Mutational analysis of a nanobody designed against a RidA family protein

The target is a RidA family protein from Pseudomonadota, with the sequence: MDQTLYLSGQVGLIPGTQKLIPGGIAEETRQTMDNIRQVLSAYSYELNDVVKCTVFLNDMKDFPAFNEAYKRYFQSGHLPARSTVGVSGLAMNAKVEVECFAAK

The starting binder is a nanobody (VHH), numbered sequentially along its chain: QVQLQESGGGLVQAGDSLRLSCTTSGSTPRLLGMGWFRQAPGEEREFGASITLTGRTYYADSVKGRFTISRDNAKNTVYLQMNSLKAEDTAVYYCAALRLRGTNLLYGTYYWGQGTQVTVSS

Computed backbone of the complex, before any changes:
């Protein structure tokens, strides 16, 4: 069987705390993606191993700012599959949550 | 199985600088990073600063701009450079290692050092 890592959905949590990073959707997206990178690294994976992400936005009006910050984490032509949906709320009143899985 | 040893604490005057060191031995799988917490008498232990496995740093608002965390991987040592010290910085400073449990950052486990006293007189 293939080696697949399923990550919990991540929010813009400052690692080692119970607090979201301040600064709005762009900062939360960057922190969320940095958290994904750190979890991947802890299991000896990297962002290039990510094959799909599901994005949950508390407000779909945030999509353009989310997308601009999100896409900078992946190489051109190597974006993972993605679904983005609006939801009525997220844990910790986060503006974004991203759930990914990776395969080698 | 990771063990943490702090050093560098002491008594200093307000406005002085001090550098704390934390040397690690042993290992833990899925280490996310290292950090410094502090505890003043009668208060709860509070987050000060952290550095992740990938090198990213985070600071509490109360120390941002004055404290700098860094790592020397060759020496298995994490440093906290504390500048412009204030009386309110007086505390026991604890080195911590954060281990990831599963893939959720909320479920990490801390390993703690013994602490080193920092006292800032006015």
């Amino acid at each position: 069987m293939d080696q697949t890592l399923y990550l919990s959905g991540q929010v813009g949590l400052i690692p080692g705390t119970q607090k979201l990073i301040p600064g709005g959707i762009a900062e939360e997206t960057r922190q969320t993606m940095d958290n994904i990178r750190q979890v991947l690294s802890a299991y000896s994976y990297e962002l290039n191993d990510v094959v799909k992400c599901t994005v949950f936005l508390n407000d779909m009006k945030d999509f353009p700012a989310f997308n601009e910050a999100y896409k900078r984490y992946f190489q051109s032509g190597h974006l993972p599959a993605r679904s983005t949906v609006g939801v009525s709320g997220l844990a910790m009143n986060a503006k974004v949550e991203v759930e990914c899985f990776a395969a080698k | 199985q990771v063990q943490l040893q702090e050093s560098g604490g002491g008594l200093v005057q307000a406005g002085d600088s001090l550098r704390l060191s934390c040397t690690t031995s042993g290992s833990t799988p899925r280490l996310l990073g290292m950090g410094w917490f502090r505890q003043a008498p009668g208060e709860e232990r509070e987050f000060g600063a952290s550095i992740t496995l990938t090198g990213r740093t985070y600071y509490a608002d109360s120390v941002k701009g004055r404290f700098t965390i860094s790592r020397d991987n060759a020496k298995n040592t994490v440093y906290l450079q504390m500048n412009s010290l204030k009386a309110e910085d007086t505390a026991v400073y604890y080195c911590a290692a954060l281990r990831l449990r599963g893939t959720n950052l909320l479920y990490g486990t801390y390993y703690w050092g013994q602490g080193t006293q920092v006292t800032v007189s006015s």

All structures and effects on binding described here are predictions rather than measurements, and they may be mistaken.

The first step, Thr103Gln + Asn104Ser in CDR3 of the binder, lowers predicted affinity. Thr103 lies against target Leu7, Val39 and Tyr43 and forms hydrogen bonds with Ser8 and Gln10, whereas Asn104 only grazes Ser8. The mutant cannot be placed reliably on the target. A longer glutamine may not fit the threonine's niche, although this step does not separate the two mutations.

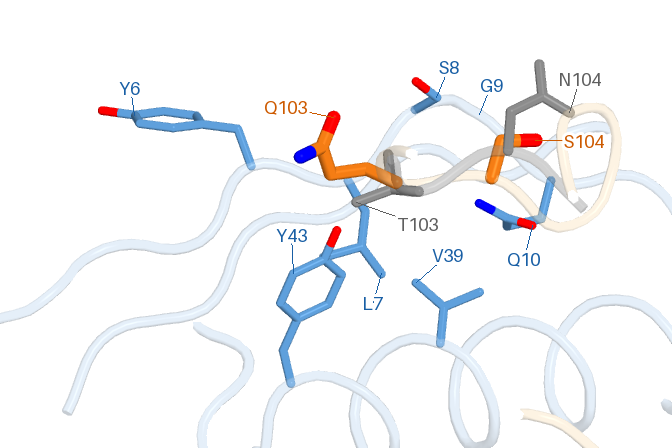
Thr103Gln + Asn104Ser near target Leu7, Ser8, Gln10, Val39 and Tyr43, with old side chains gray, new ones orange and target residues blue. These views use one predicted model apiece and draw its polar contacts as dashes; some don't hold up in repeat predictions, and the text doesn't count them.

Pro29Ser + Asn104Ser is predicted to be tolerated. Neither proline nor serine at CDR1 position 29 holds a contact with the target, and Ser104 skims target Ser8 as the asparagine does. Binder Leu53 and Thr54 gain contacts with target Ala42 and Gln38, respectively, but without evident benefit, and the starting design is retained.

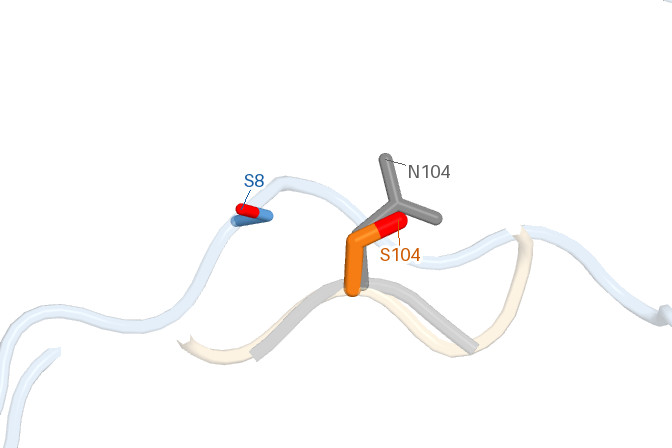
Asn104Ser beside target Ser8.

With Leu100Tyr + Asn104Asp, both in CDR3, the modelled interaction gets weaker. Leu100 rests on a hydrophobic patch formed by target Val39 and Tyr43, and the mutant has no dependable binding mode to compare with this. The bulkier tyrosine, the new negative charge near target Ser8, or both could be responsible.

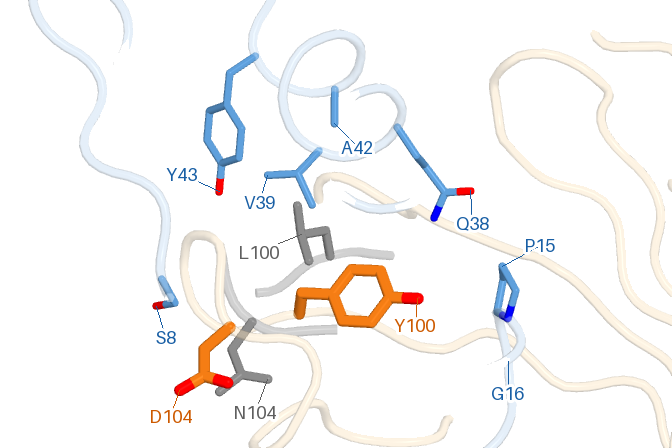
Leu100Tyr + Asn104Asp with surrounding target residues, including Ser8, Val39 and Tyr43.

Thr54Ile, in CDR2, brings a predicted gain and is carried forward. The threonine only brushes target Gln38 and Ser41, while isoleucine settles against Arg37 and Gln38 on the same helix. These target residues have polar tips but aliphatic stems, which probably offer a useful surface to a larger nonpolar side chain.

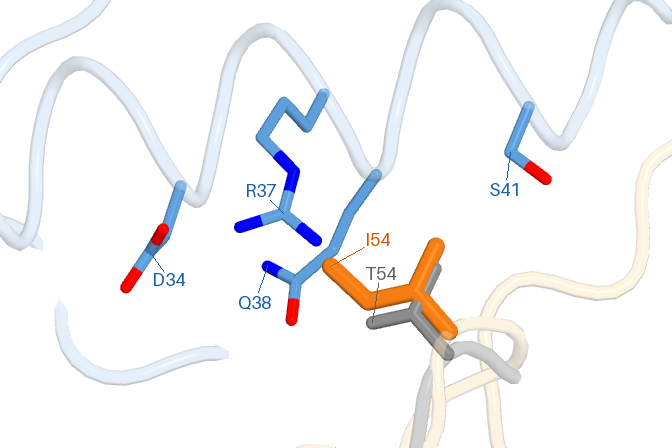
Thr54Ile beside target Asp34, Arg37, Gln38 and Ser41.

The predicted effect of Leu32Ile + Leu106Arg is positive, and both mutations join the best design so far. In CDR1, Leu32 lies against target Gln38, whereas Ile32 only just reaches Gln38 and Ala42. In CDR3, position 106 exchanges target Leu13 for Met92, plausibly through the longer reach of arginine. Binder Asn104 also closes on target Ser8, while binder Leu53 loosens from Ser41. Neither mutation can be credited alone.

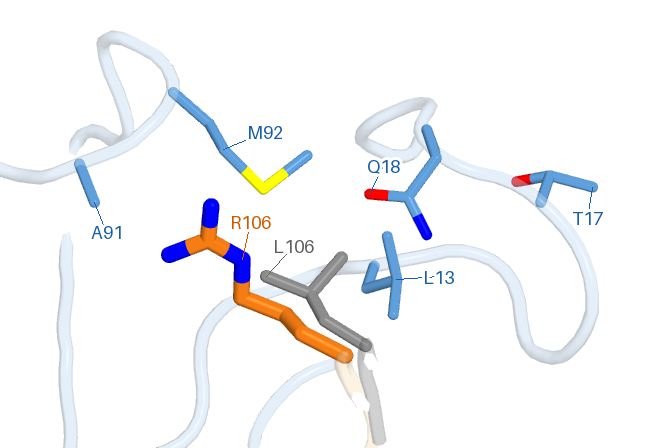
Leu106Arg among target Leu13, Thr17, Gln18, Ala91 and Met92.

Tyr58Asn, in CDR2, is predicted to be damaging. The tyrosine covers target Ile14, Pro15 and Gln31 and forms a hydrogen bond with Gln31, but asparagine keeps only the Ile14 contact. New contacts elsewhere, including a hydrogen bond from binder Arg56 to Gln31, do not compensate. The small amide seems unable to bridge the target's loop and helix as the ring does.

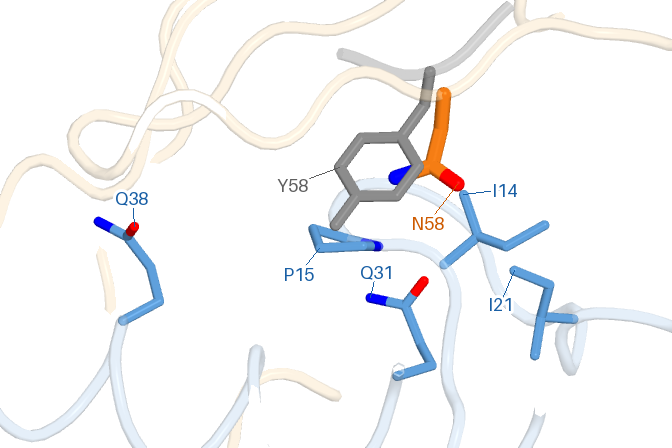
Tyr58Asn near target Ile14, Pro15 and Gln31.

Gly55Asp + Leu105Val leaves predicted affinity about the same and is not kept. CDR2 position 55 makes no lasting target contact in either form. In CDR3, valine preserves the leucine's backbone hydrogen bond to target Gln10 and its contact with Asn35, but falls short of Pro15 and Val39. Meanwhile, binder Leu53 and Ile54 gain contacts as Thr52 and Arg56 lose some, so the changes may offset one another.

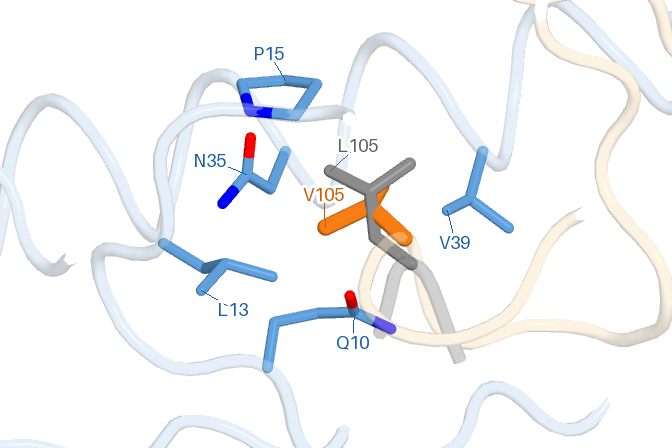
Leu105Val with target Gln10, Leu13, Pro15, Asn35 and Val39.

On its own, Asn104Ser has a neutral predicted effect, and the asparagine stays. Its close contact with target Ser8 gives way to a light touch on Ser8 and Gln10, which suggests that it contributes little. This also makes Thr103Gln the likelier cause of the loss in the first step.

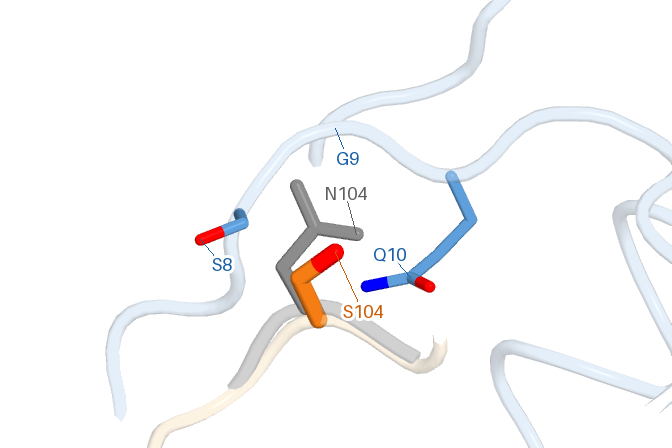
Asn104Ser next to target Ser8, Gly9 and Gln10.

Leu105Val alone is predicted to be tolerated, and is not adopted. The shorter side chain again gives up target Pro15 and Val39 while retaining Asn35 and the backbone bond to Gln10, and the CDR2 contacts shift much as before. The similar result with and without Gly55Asp implies that the aspartate has little influence.

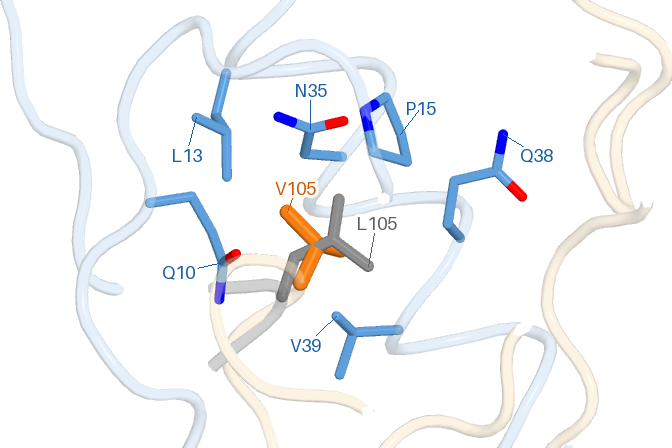
Leu105Val near target Gln10, Pro15, Asn35 and Val39.

Gly102Trp, in CDR3, gives a predicted loss. The backbone hydrogen bond to target Tyr43 survives, but the large indole finds no additional contact. Elsewhere, target Gln38 switches its hydrogen bond from binder Thr52 to Tyr58. These contacts do not clearly explain the result; the loop may depend on a backbone conformation that glycine adopts more easily.

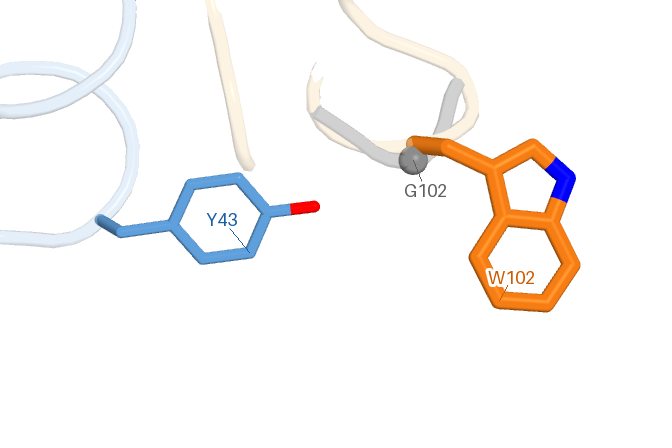
Gly102Trp beside target Tyr43.

With Gly33Phe + Leu53Ile, predicted affinity is higher, and the mutant becomes the best design so far. In CDR1, where glycine has no stable contact, Phe33 lays its ring against target Pro15 and Gly16. In CDR2, Leu53 scarcely reaches target Ser41, whereas Ile53 fits against Gln38, Ser41 and Ala42. Binder Ile32 also engages target Gln38 and Val39, and framework Phe47 meets Gly16, although binder Tyr110 loses its hydrogen bond to the Gly16 backbone. Aromatic rings pair well with proline, and broader nonpolar coverage is a plausible explanation, but the share of each mutation is unknown.

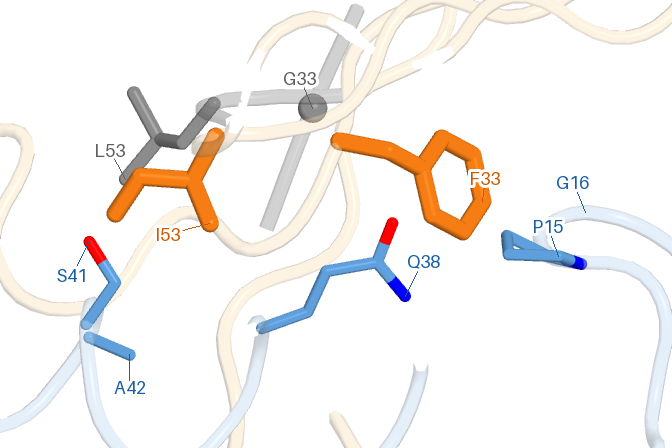
Gly33Phe + Leu53Ile with target Pro15, Gly16, Gln38, Ser41 and Ala42.

Ile54Thr + Asn104Ser weakens the modelled interaction. Threonine still touches target Arg37 and Gln38, Ser104 sits more loosely on target Ser8, and binder Arg56 is no longer close to the like charge of Arg37. The contacts alone therefore say little about the loss. Since Asn104Ser is neutral by itself, the reversion at position 54 is the probable cause, consistent with a preference for a nonpolar side chain there.

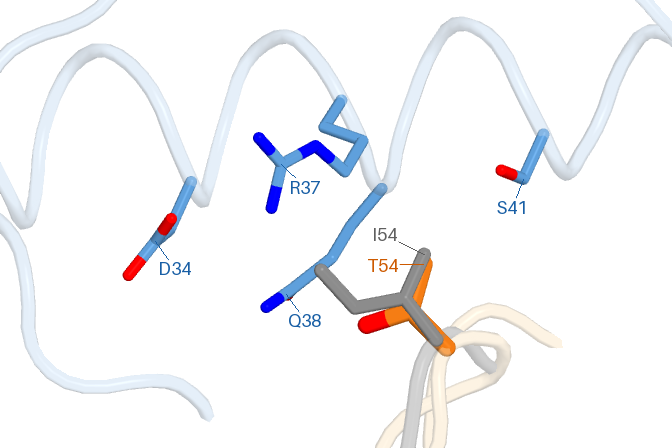
Ile54Thr beside target Asp34, Arg37, Gln38 and Ser41.

When Leu105Val is applied to the design containing Phe33 and Ile53, predicted affinity is essentially unchanged. Here the leucine contacts target Leu13 and Asn35. Valine keeps Asn35, loses Leu13 and makes a backbone hydrogen bond to Gln10, while binder Asn104 bonds to the backbone of target Gly9. Either aliphatic residue appears adequate, and leucine is retained.

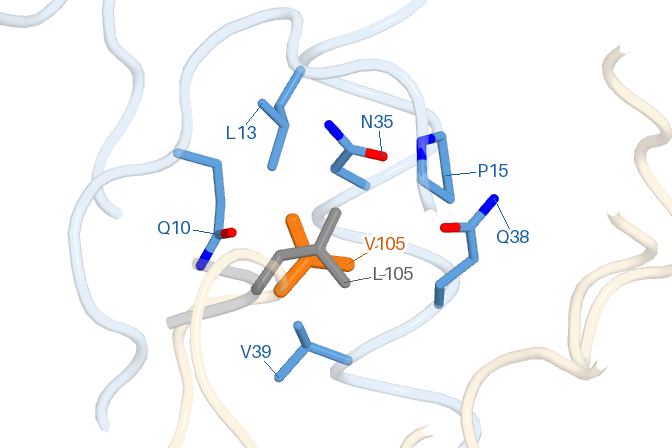
Leu105Val near target Gln10, Leu13 and Asn35.

Arg101Ile, in CDR3, produces neither a predicted gain nor a loss, and is set aside. Both side chains make only glancing contact with target Tyr43. Added hydrophobicity presumably achieves little where there is almost no target surface to bury it against.

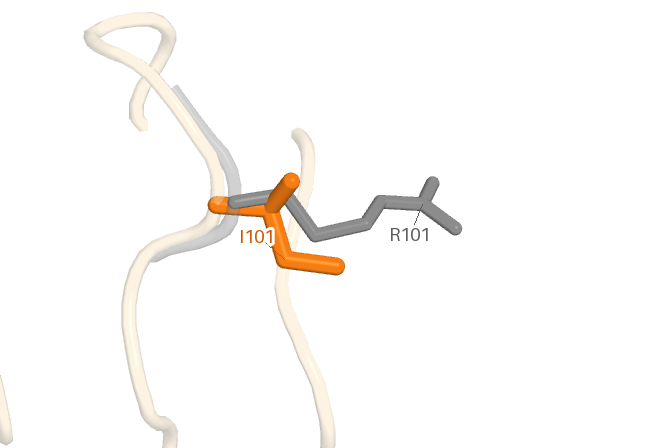
Arg101Ile, with no target residue near enough to be drawn.

Asn104Ser, now made alone on the current design, is again predicted to be tolerated and is not kept. As before, firm contact with target Ser8 becomes marginal contact with Ser8 and Gln10. Because the background is the same as for Ile54Thr + Asn104Ser, this strengthens the case that Ile54Thr causes the loss in that pair.

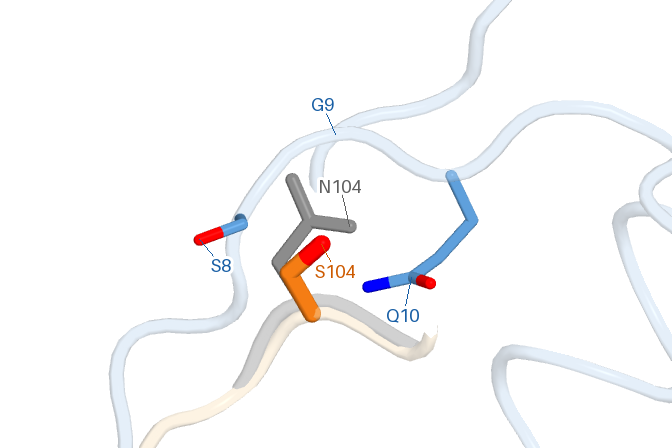
Asn104Ser with target Ser8, Gly9 and Gln10.

With Thr52Leu + Asn104Tyr, predicted affinity is much lower. In CDR2, Thr52 sits against target Pro15 and Gln38 and forms a hydrogen bond with Gln38; leucine touches both but loses the bond. Tyr104 spreads beyond target Ser8 to Gly9 and Gln10, and its CDR3 neighbours gain contacts. However, binder Ile32 parts from target Gln38 and Val39, and binder Phe47 from Gly16. The missing hydroxyl may matter, or extra bulk at either position may displace the binder. The two mutations cannot be disentangled here.

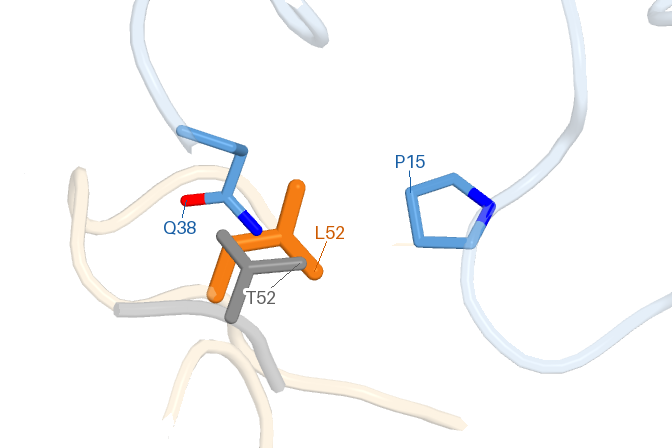
Thr52Leu beside target Pro15 and Gln38.

The predicted effect of Tyr58Asn + Arg101Ile is negative. Asn58 hardly reaches target Ile14 and loses Pro15 and Gln31 altogether, while Ile101 lacks even the arginine's faint contact with target Tyr43. Binder Ile32 and Phe47 also lose contacts, although Tyr110 regains its bond to target Gly16. The earlier single mutations point to the removal of Tyr58 as the main cause.

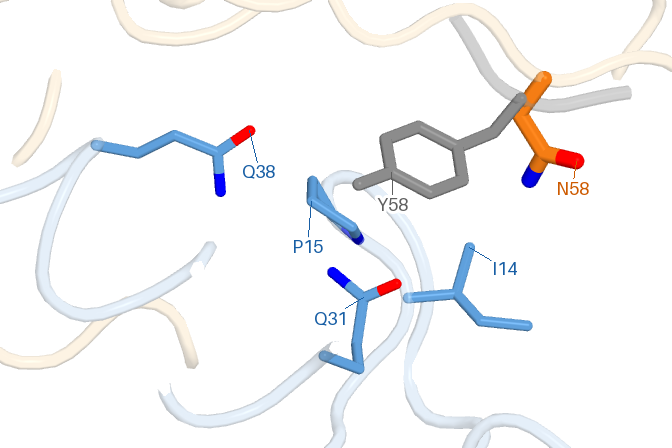
Tyr58Asn with target Ile14, Pro15, Gln31 and Gln38.

Tyr58Phe + Arg106Tyr results in a predicted loss. Phenylalanine preserves the ring contacts with target Ile14, Pro15 and Gln31, but lacks the hydroxyl needed to bond to Gln31. Tyr106 keeps the arginine's contact with target Met92 and adds Leu13, while binder Ile32 loses target Val39. The lost hydrogen bond is a reasonable explanation, though a cost from replacing Arg106 cannot be excluded.

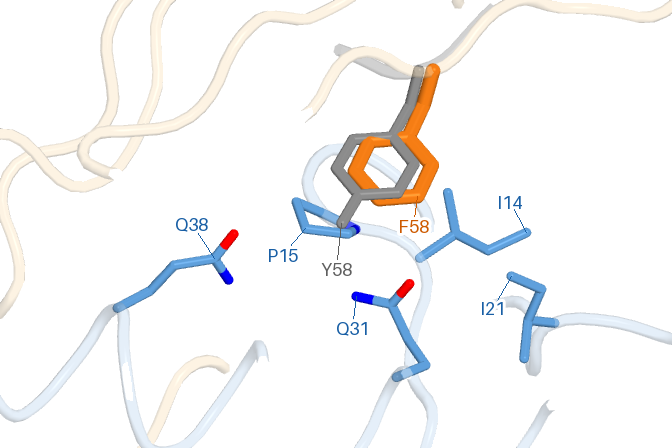
Tyr58Phe near target Ile14, Pro15 and Gln31.

The best design overall carries Leu32Ile + Gly33Phe + Leu53Ile + Thr54Ile + Leu106Arg. Its modelled interaction is far stronger than that of the starting nanobody, and its interface is predicted with confidence.

Its sequence is: QVQLQESGGGLVQAGDSLRLSCTTSGSTPRLIFMGWFRQAPGEEREFGASITIIGRTYYADSVKGRFTISRDNAKNTVYLQMNSLKAEDTAVYYCAALRLRGTNLRYGTYYWGQGTQVTVSS

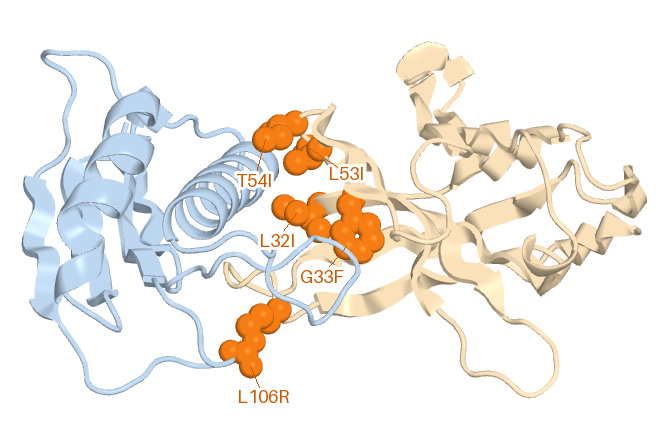
The final complex, with the target pale blue, the binder pale orange and side chains that differ from the start as orange spheres.

Taken together, the predictions favor a binder that covers both the target helix from Gln31 to Tyr43 and the target loop from Leu13 to Thr17, largely with nonpolar side chains. Branched aliphatic residues suit the helix, as at binder positions 32, 53, 54, 100 and 105. The evidence is clearest for Ile54, and position 105 accepts leucine or valine. Aromatic residues suit the loop, which meets binder Phe33, Tyr58 and the framework residues Phe37 and Phe47. At the margins, binder Arg30 lies against target Ala42 and Tyr43, Arg56 forms a salt bridge with target Asp34, and Arg106 reaches target Met92.

The favored design also keeps its hydrogen bonds: binder Tyr58 to target Gln31, Thr52 to Gln38, the Gly102 backbone to Tyr43, and Thr103 to Tyr6, Ser8 and Gln10. The predictions argue directly against shrinking Tyr58 to asparagine or enlarging Gly102 to tryptophan. Paired mutations suggest, less certainly, avoiding larger residues at binder positions 52, 100 and 103, and tyrosine or aspartate at 104. The substitutions tried at the peripheral positions 29, 55 and 101, like serine at 104, offer no predicted advantage.